# Shaping a minibinder for a DUF2442 protein

The binder covers a target surface made mostly of loops: a hydrophobic patch at the N-terminus, an acidic stretch, and a short helix beside a pair of arginines. The target is a DUF2442 domain-containing protein from Chloroflexota, possibly one domain of it, and the binder is an 88-residue helical miniprotein.

Target sequence: MVWIVDAKYVKDYQIWLRFNDNTEKIIDFKQKIFSENRRIFMPLKDMEYFKQVFLNRDSDTIQWPNGADIAPETLYGWQPIPVLQREPAM

Starting binder: QSRLEQIKAQIREFIRIAEILLKRAEKFKAKTKEQKKMKAIMIHYLKKTIARLKRLLVEPNSDIEELYGGGKYSLASVFKEIEKFLKQ

All complexes here are modeled, so every binding outcome is a prediction, not a measurement. Each design is compared with the parent sequence, the best so far, which stays in place unless a replacement is named. Swaps always name binder residues, and because they come in groups, the reasons offered are inferences.

## The binder's loop and its neighboring helices

What does p.Leu56Met/p.Ile64Leu/p.Tyr73Asn do? The first two residues graze target Asp69 and Arg38, while binder Tyr73 rests on target Glu73, Tyr76 and Gly77. The design is predicted to impair binding. Asn73 reaches only target Glu73, and the ring's lost coverage probably outweighs new contacts from binder Asp63 to target Arg38 and Phe41.

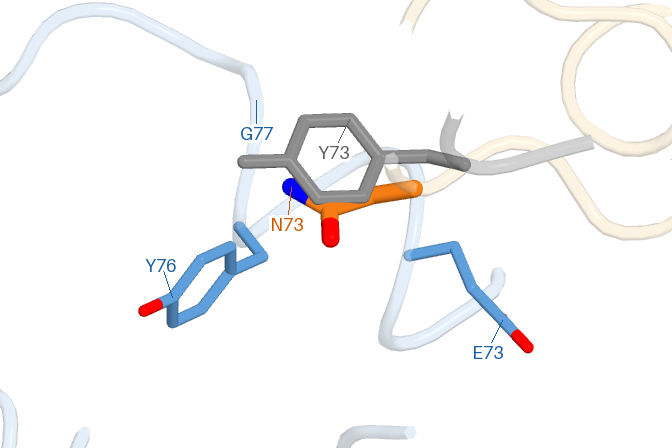
The p.Tyr73Asn swap, old side chain gray and new orange, with target Glu73, Tyr76 and Gly77 in blue. Only one of the repeated predictions is pictured each time, with dashes for its possible hydrogen bonds; the text counts only contacts that most of the models share.

How does p.Phe28Tyr/p.Arg55Lys/p.Leu75Pro fare? Phe28 has no steady partner and Leu75 brushes target Glu73, but Arg55 bonds to target Asp69 and the Gly67 backbone. Predicted binding is greatly impaired, and the model finds no reliable placement. Lysine keeps the charge but may be unable to bridge both partners.

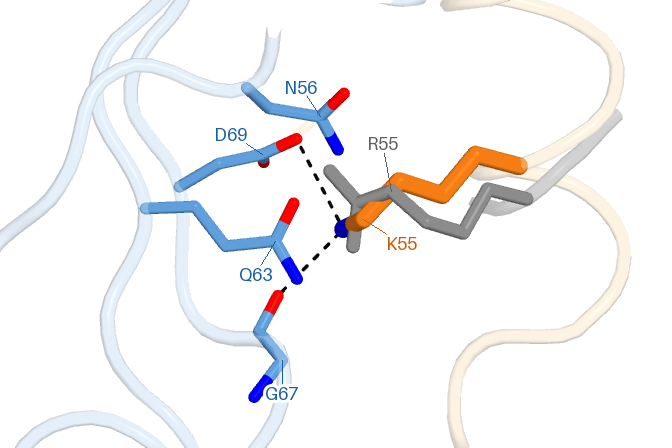
The p.Arg55Lys swap near target Gln63, Gly67 and Asp69.

What about p.Tyr73Trp/p.Leu75Pro/p.Val78Thr? Binder Tyr73 covers target Glu73, Tyr76 and Gly77, Leu75 skims target Glu73, and Val78 touches target Met1. This combination is predicted to improve binding and becomes the parent sequence. The binder shifts: Trp73 lies against target Ala71 and Glu73, hydrogen-bonding to the latter, Thr78 stays on Met1, and Pro75 has no lasting contact. Binder Ser62 and Asp63 now engage target Arg39. The broad indole may help, though the three swaps cannot be separated.

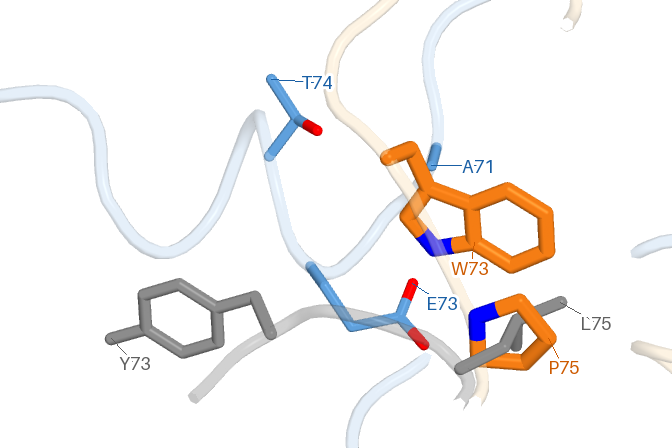
The p.Tyr73Trp/p.Leu75Pro swaps near target Ala71, Glu73 and Thr74, with the old binder laid onto the new pose.

## Around the target's Asp60 and Arg39

What follows from p.His44Lys/p.Lys48Arg/p.Glu66Val? His44 hydrogen-bonds to target Trp3 and Asp60, Lys48 pairs with Asp60 and the Arg57 backbone, and Glu66 forms a salt bridge with target Arg39. The swaps are predicted to impair binding severely, leaving the docking uncertain. Valine cannot make that bridge, and both partners of Asp60 change at once.

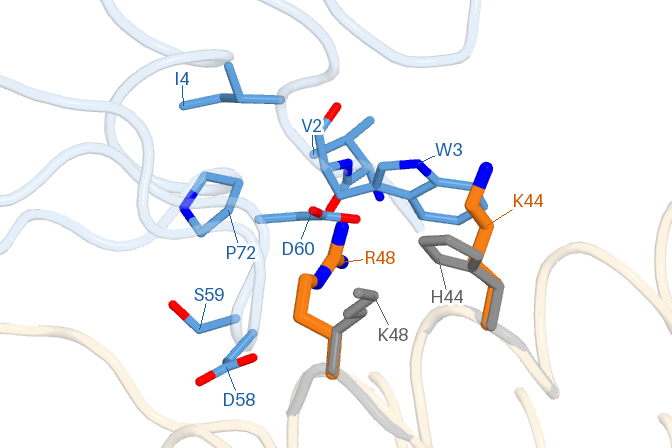
The p.Lys48Arg/p.His44Lys swaps near target Trp3, Ser59 and Asp60, overlaid on the parent's pose.

And p.Ile41Phe/p.Lys48Arg/p.Ser62Asp? Ile41 sits on target Met1 and Trp3, Lys48 holds target Asp60, and Ser62 hydrogen-bonds to target Arg39. Binding is predicted to be much impaired, with no dependable complex. The larger side chains at 41 and 48 may crowd their sites.

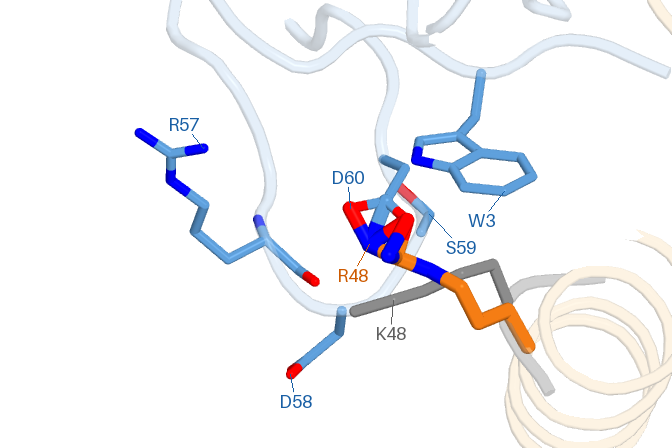
The p.Lys48Arg swap beside target Trp3 and the Arg57 to Asp60 stretch.

Where does p.Ser62Lys/p.Asp63Asn/p.Glu66Lys lead? All three original residues engage target Arg39, the acids through salt bridges. The prediction is a large impairment. Lys62 finds no stable partner, Asn63 keeps only its contact with target Ile40, and Lys66 lies on target Arg38, close to Arg39. Repulsion between positive charges is a likely cause.

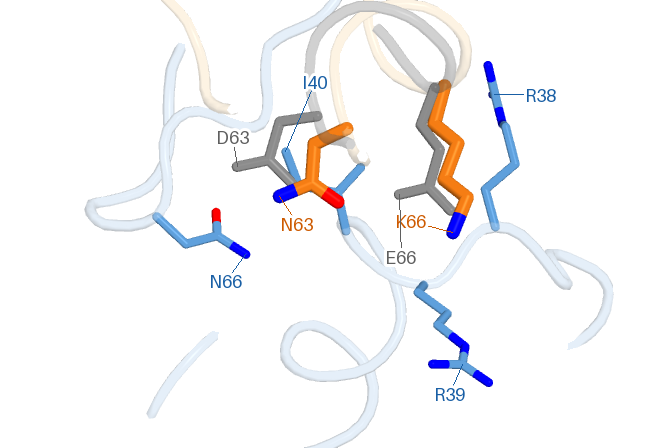
The p.Glu66Lys/p.Asp63Asn swaps beside target Arg38, Arg39 and Ile40.

What comes of p.Met42Leu/p.Glu66Arg/p.Trp73Val? Met42 touches target Met1, Glu66 binds along target Arg38 to Ile40, and Trp73 covers target Ala71 and Glu73. These swaps are predicted to impair binding heavily, and no clear pose emerges. Arg66 would bring positive charge toward the target's arginines, while valine offers little of tryptophan's surface.

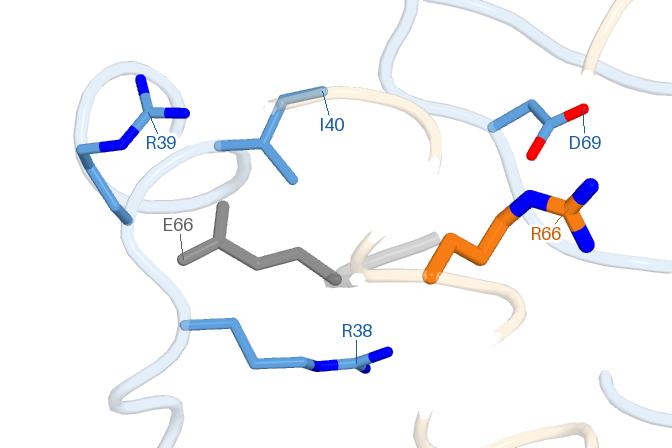
The p.Glu66Arg swap near target Arg38, Arg39 and Ile40, overlaid on the parent's pose.

## The second helix along the acidic stretch

What is the effect of p.His44Lys/p.Tyr45Phe/p.Lys48Asn? His44 and Lys48 share target Asp60, while Tyr45 lies on target Met1 and Trp3 and hydrogen-bonds to target Glu73. Modeled binding is sharply impaired, and the binder's position is unresolved. Phenylalanine lacks the hydroxyl and asparagine the charge, so several polar links probably go together.

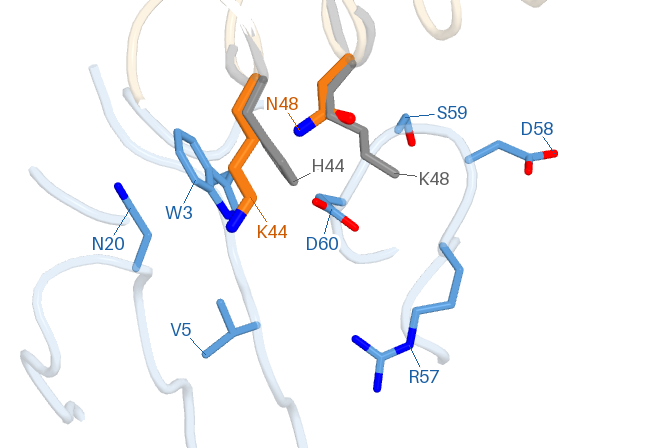
The p.His44Lys/p.Lys48Asn swaps near target Trp3 and Asp60, overlaid on the parent's pose.

How about p.Lys48Ala/p.Arg52Gln/p.Gly70Ala? Lys48 and Arg52 form salt bridges with target Asp60 and Asp69, respectively, and Gly70 hardly reaches target Arg38. The design is predicted to impair binding greatly and yields no trustworthy pose. Removing positive charges that face target acids is the likeliest explanation.

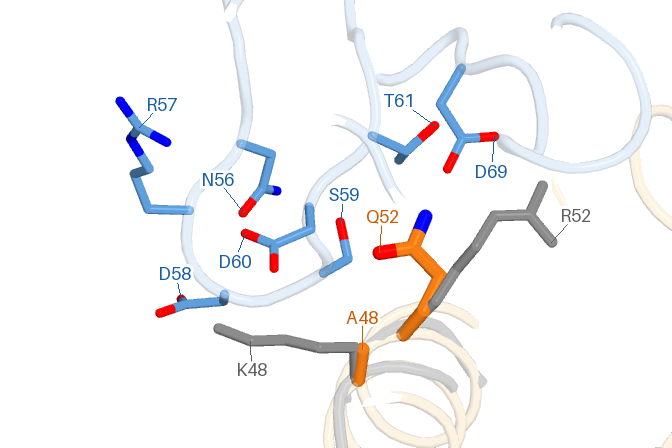
The p.Lys48Ala/p.Arg52Gln swaps near target Ser59, Asp60 and Asp69, overlaid on the parent's pose.

What happens with p.Ala51Val/p.Arg52Glu/p.Glu66Asn? Ala51 rests on target Asp58, Arg52 pairs with target Asp69, and Glu66 with target Arg39. A steep loss of binding is predicted, without a settled placement. Glu52 would set acid against acid, and the shorter Asn66 may not reach glutamate's partners.

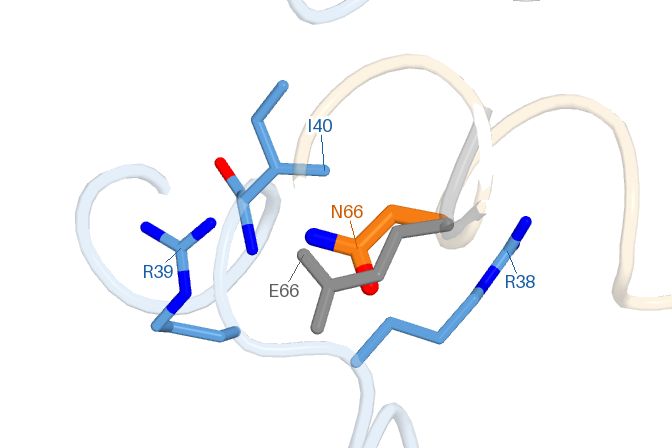
The p.Glu66Asn swap near target Arg38, Arg39 and Ile40, overlaid on the parent's pose.

## From the target's Gly67 and Asp69 to Ile40

What does p.Arg52Trp/p.Glu59Asp/p.Leu67Ala bring? Arg52 touches target Ser59 and Ala71 and pairs with Asp69, Glu59 grazes target Gly67, and Leu67 rests on target Ile40 and Ala68. The swaps are predicted to impair binding strongly. Trp52 still hydrogen-bonds to Asp69 but carries no charge, Ala67 loses contact, and binder Lys48 leaves target Asp60 for Trp3. The bulky ring may disturb that neighboring salt bridge.

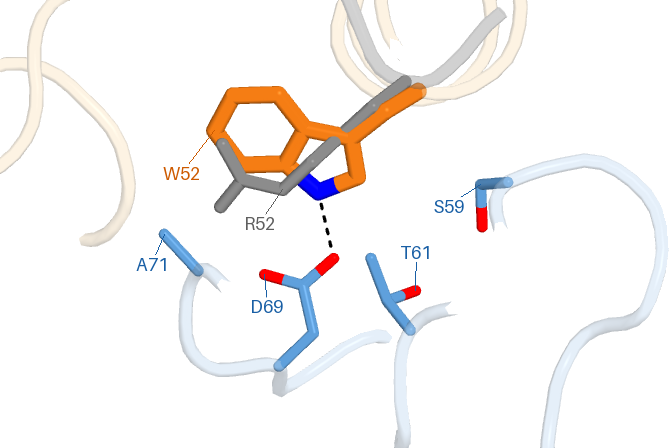
The p.Arg52Trp swap among target Ser59, Thr61, Asp69 and Ala71.

What of p.Met42Ala/p.Glu59Leu/p.Asp63Asn? Met42 touches target Met1, Glu59 skims target Gly67, and Asp63 meets target Ile40 and pairs with Arg39. The design is predicted to improve binding and takes over as the parent sequence. Ala42 still reaches Met1, Leu59 remains peripheral, and Asn63 keeps Ile40 without the salt bridge. Binder Ser62 lets go of Arg39, while binder Arg52 gains target Thr61 and Leu67 trades target Ala68 for Phe41. Better packing may compensate, but the contacts do not clearly explain the gain.

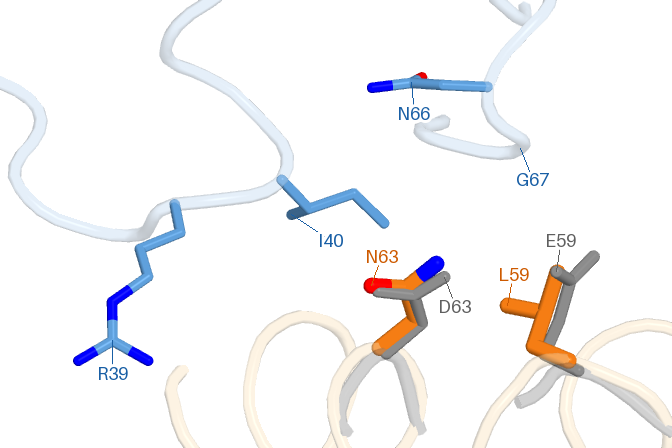
The p.Asp63Asn/p.Glu59Leu swaps near target Arg39, Ile40 and Gly67.

How does p.Ala51Asn/p.Arg55Tyr/p.Trp73Lys compare? Ala51 now touches target Ser59, Arg55 spans target Gln63, Gly67 and Asp69, and Trp73 covers target Ala71 and Glu73. Predicted binding is far weaker. Asn51 and Tyr55 hydrogen-bond to the target's Asp58 backbone and Gln63, respectively, but the Asp69 bridge from position 55 is gone and Lys73 has no steady partner. The new bonds apparently cannot replace the lost charge pair and ring.

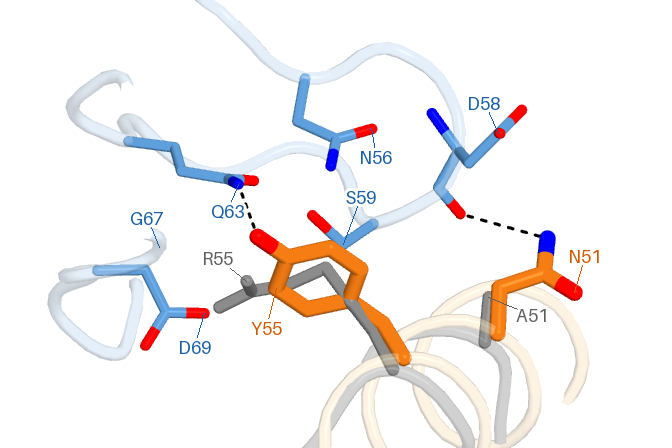
The p.Arg55Tyr/p.Ala51Asn swaps near target Asp58, Gln63 and Asp69.

## The target's N-terminus and the adjoining acids

What results from p.Tyr45Trp/p.Arg55Glu/p.Ile82Met? Tyr45 links target Met1, Trp3 and Glu73, Arg55 pairs with target Asp69, and Ile82 touches Met1. They are predicted to impair binding markedly, and no convincing complex forms. Glu55 probably repels Asp69, and tryptophan may fit poorly in tyrosine's place.

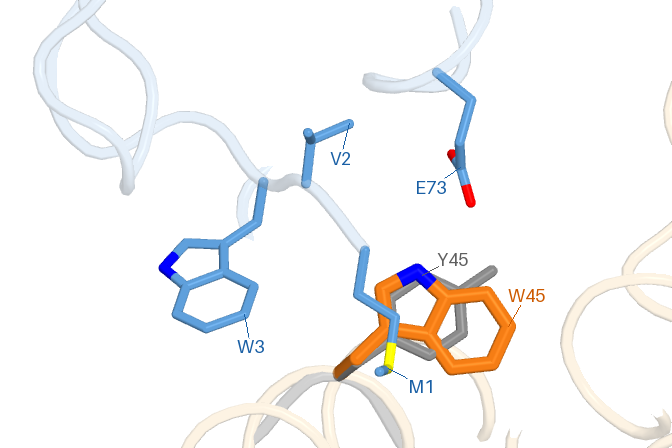
The p.Tyr45Trp swap near target Met1, Trp3 and Glu73, overlaid on the parent's pose.

And with p.Lys48Arg/p.Arg52His/p.Trp73Tyr? Lys48 and Arg52 pair with target Asp60 and Asp69, and Trp73 hydrogen-bonds to target Glu73. The set is predicted to impair binding. Arg48 touches Asp60 and His52 hydrogen-bonds to Asp69, but neither forms a salt bridge. Tyr73 lies on target Glu73 and Thr74 without the hydrogen bond, and binder Tyr45 loses that glutamate. Similar chemistry seems not to preserve the geometry.

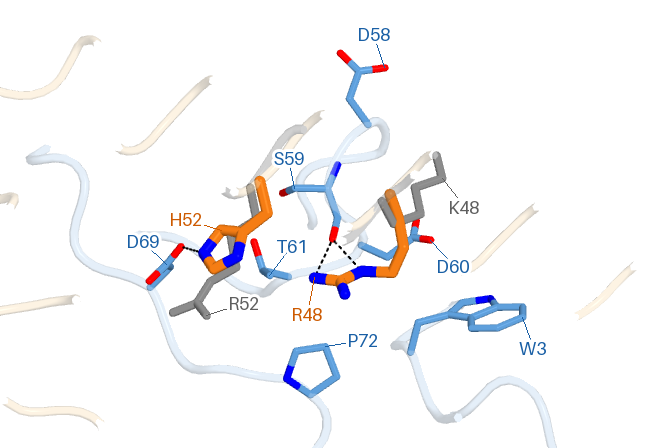
The p.Lys48Arg/p.Arg52His swaps near target Trp3, Ser59, Asp60 and Asp69.

How does p.Ile41Val/p.His44Phe/p.Arg55Val turn out? Ile41 and His44 rest on target Trp3, His44 also bonds to it and to Asp60, and Arg55 holds target Gly67 and Asp69. Binding is predicted to be badly impaired, with the pose left in doubt. The nonpolar side chains at 44 and 55 cannot supply those bonds, a plausible cause.

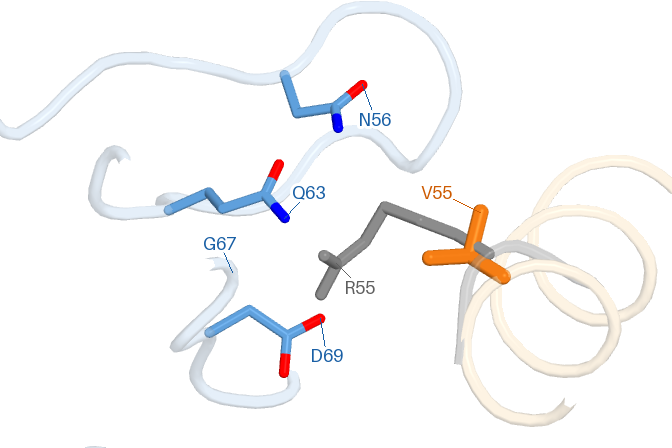
The p.Arg55Val swap near target Gln63, Gly67 and Asp69, overlaid on the parent's pose.

What does p.Tyr45Gln/p.Lys48Trp/p.Glu66Asn change? Tyr45 covers target Met1 and Trp3, Lys48 pairs with target Asp60, and Glu66 hydrogen-bonds to the backbone of target Arg39 and Ile40. The swaps are predicted to impair binding drastically, and no credible pose remains. Losing a ring, a charge and side-chain reach probably weakens separate anchors together.

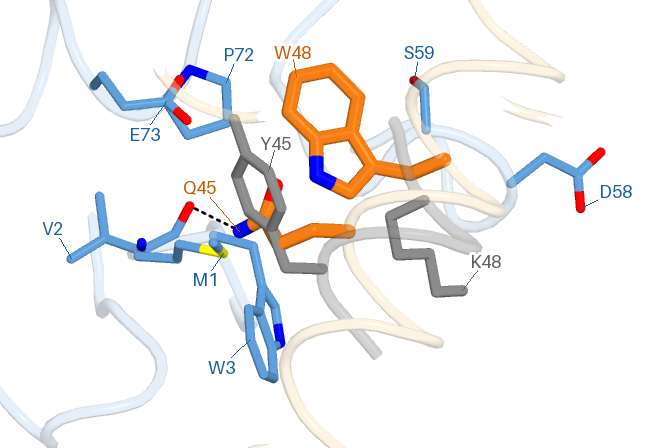
The p.Lys48Trp/p.Tyr45Gln swaps near target Met1, Trp3, Ser59 and Glu73, overlaid on the parent's pose.

## The whole interface

The best design carries p.Met42Ala/p.Glu59Leu/p.Asp63Asn/p.Tyr73Trp/p.Leu75Pro/p.Val78Thr. It is predicted to bind far better than the start, with a confidently modeled interface.

Final binder: QSRLEQIKAQIREFIRIAEILLKRAEKFKAKTKEQKKMKAIAIHYLKKTIARLKRLLVLPNSNIEELYGGGKWSPASTFKEIEKFLKQ

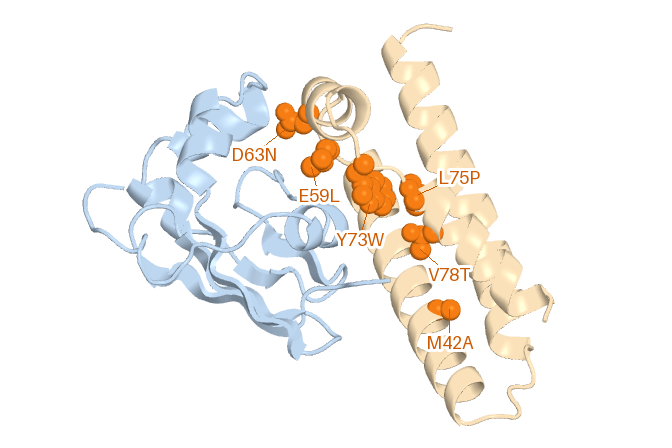
The final complex, target pale blue and binder pale orange, with side chains that differ from the start as orange spheres.

Although no swap was tested alone, the predictions favor a binder with Lys48 facing target Asp60 and with Arg52 and Arg55 facing target Asp69. Binder Ile41, His44 and Tyr45 cover the target's Met1 and Trp3 patch, with the two rings also hydrogen-bonding to target Asp60 and Glu73. At the edges, the models prefer a large aromatic, Trp73, over target Ala71 and Glu73, Glu66 along target Arg38 to Ile40, and hydrophobic Leu67 on target Ile40 and Phe41. Binder positions 42, 59, 63, 75 and 78 tolerate some change.

The predictions argue against positive charge near target Arg39, acidic or neutral replacements at binder 48, 52 and 55, and small or flexible side chains at binder 73. Even exchanges between lysine and arginine at binder 48 and 55 appear only in designs predicted to bind less well.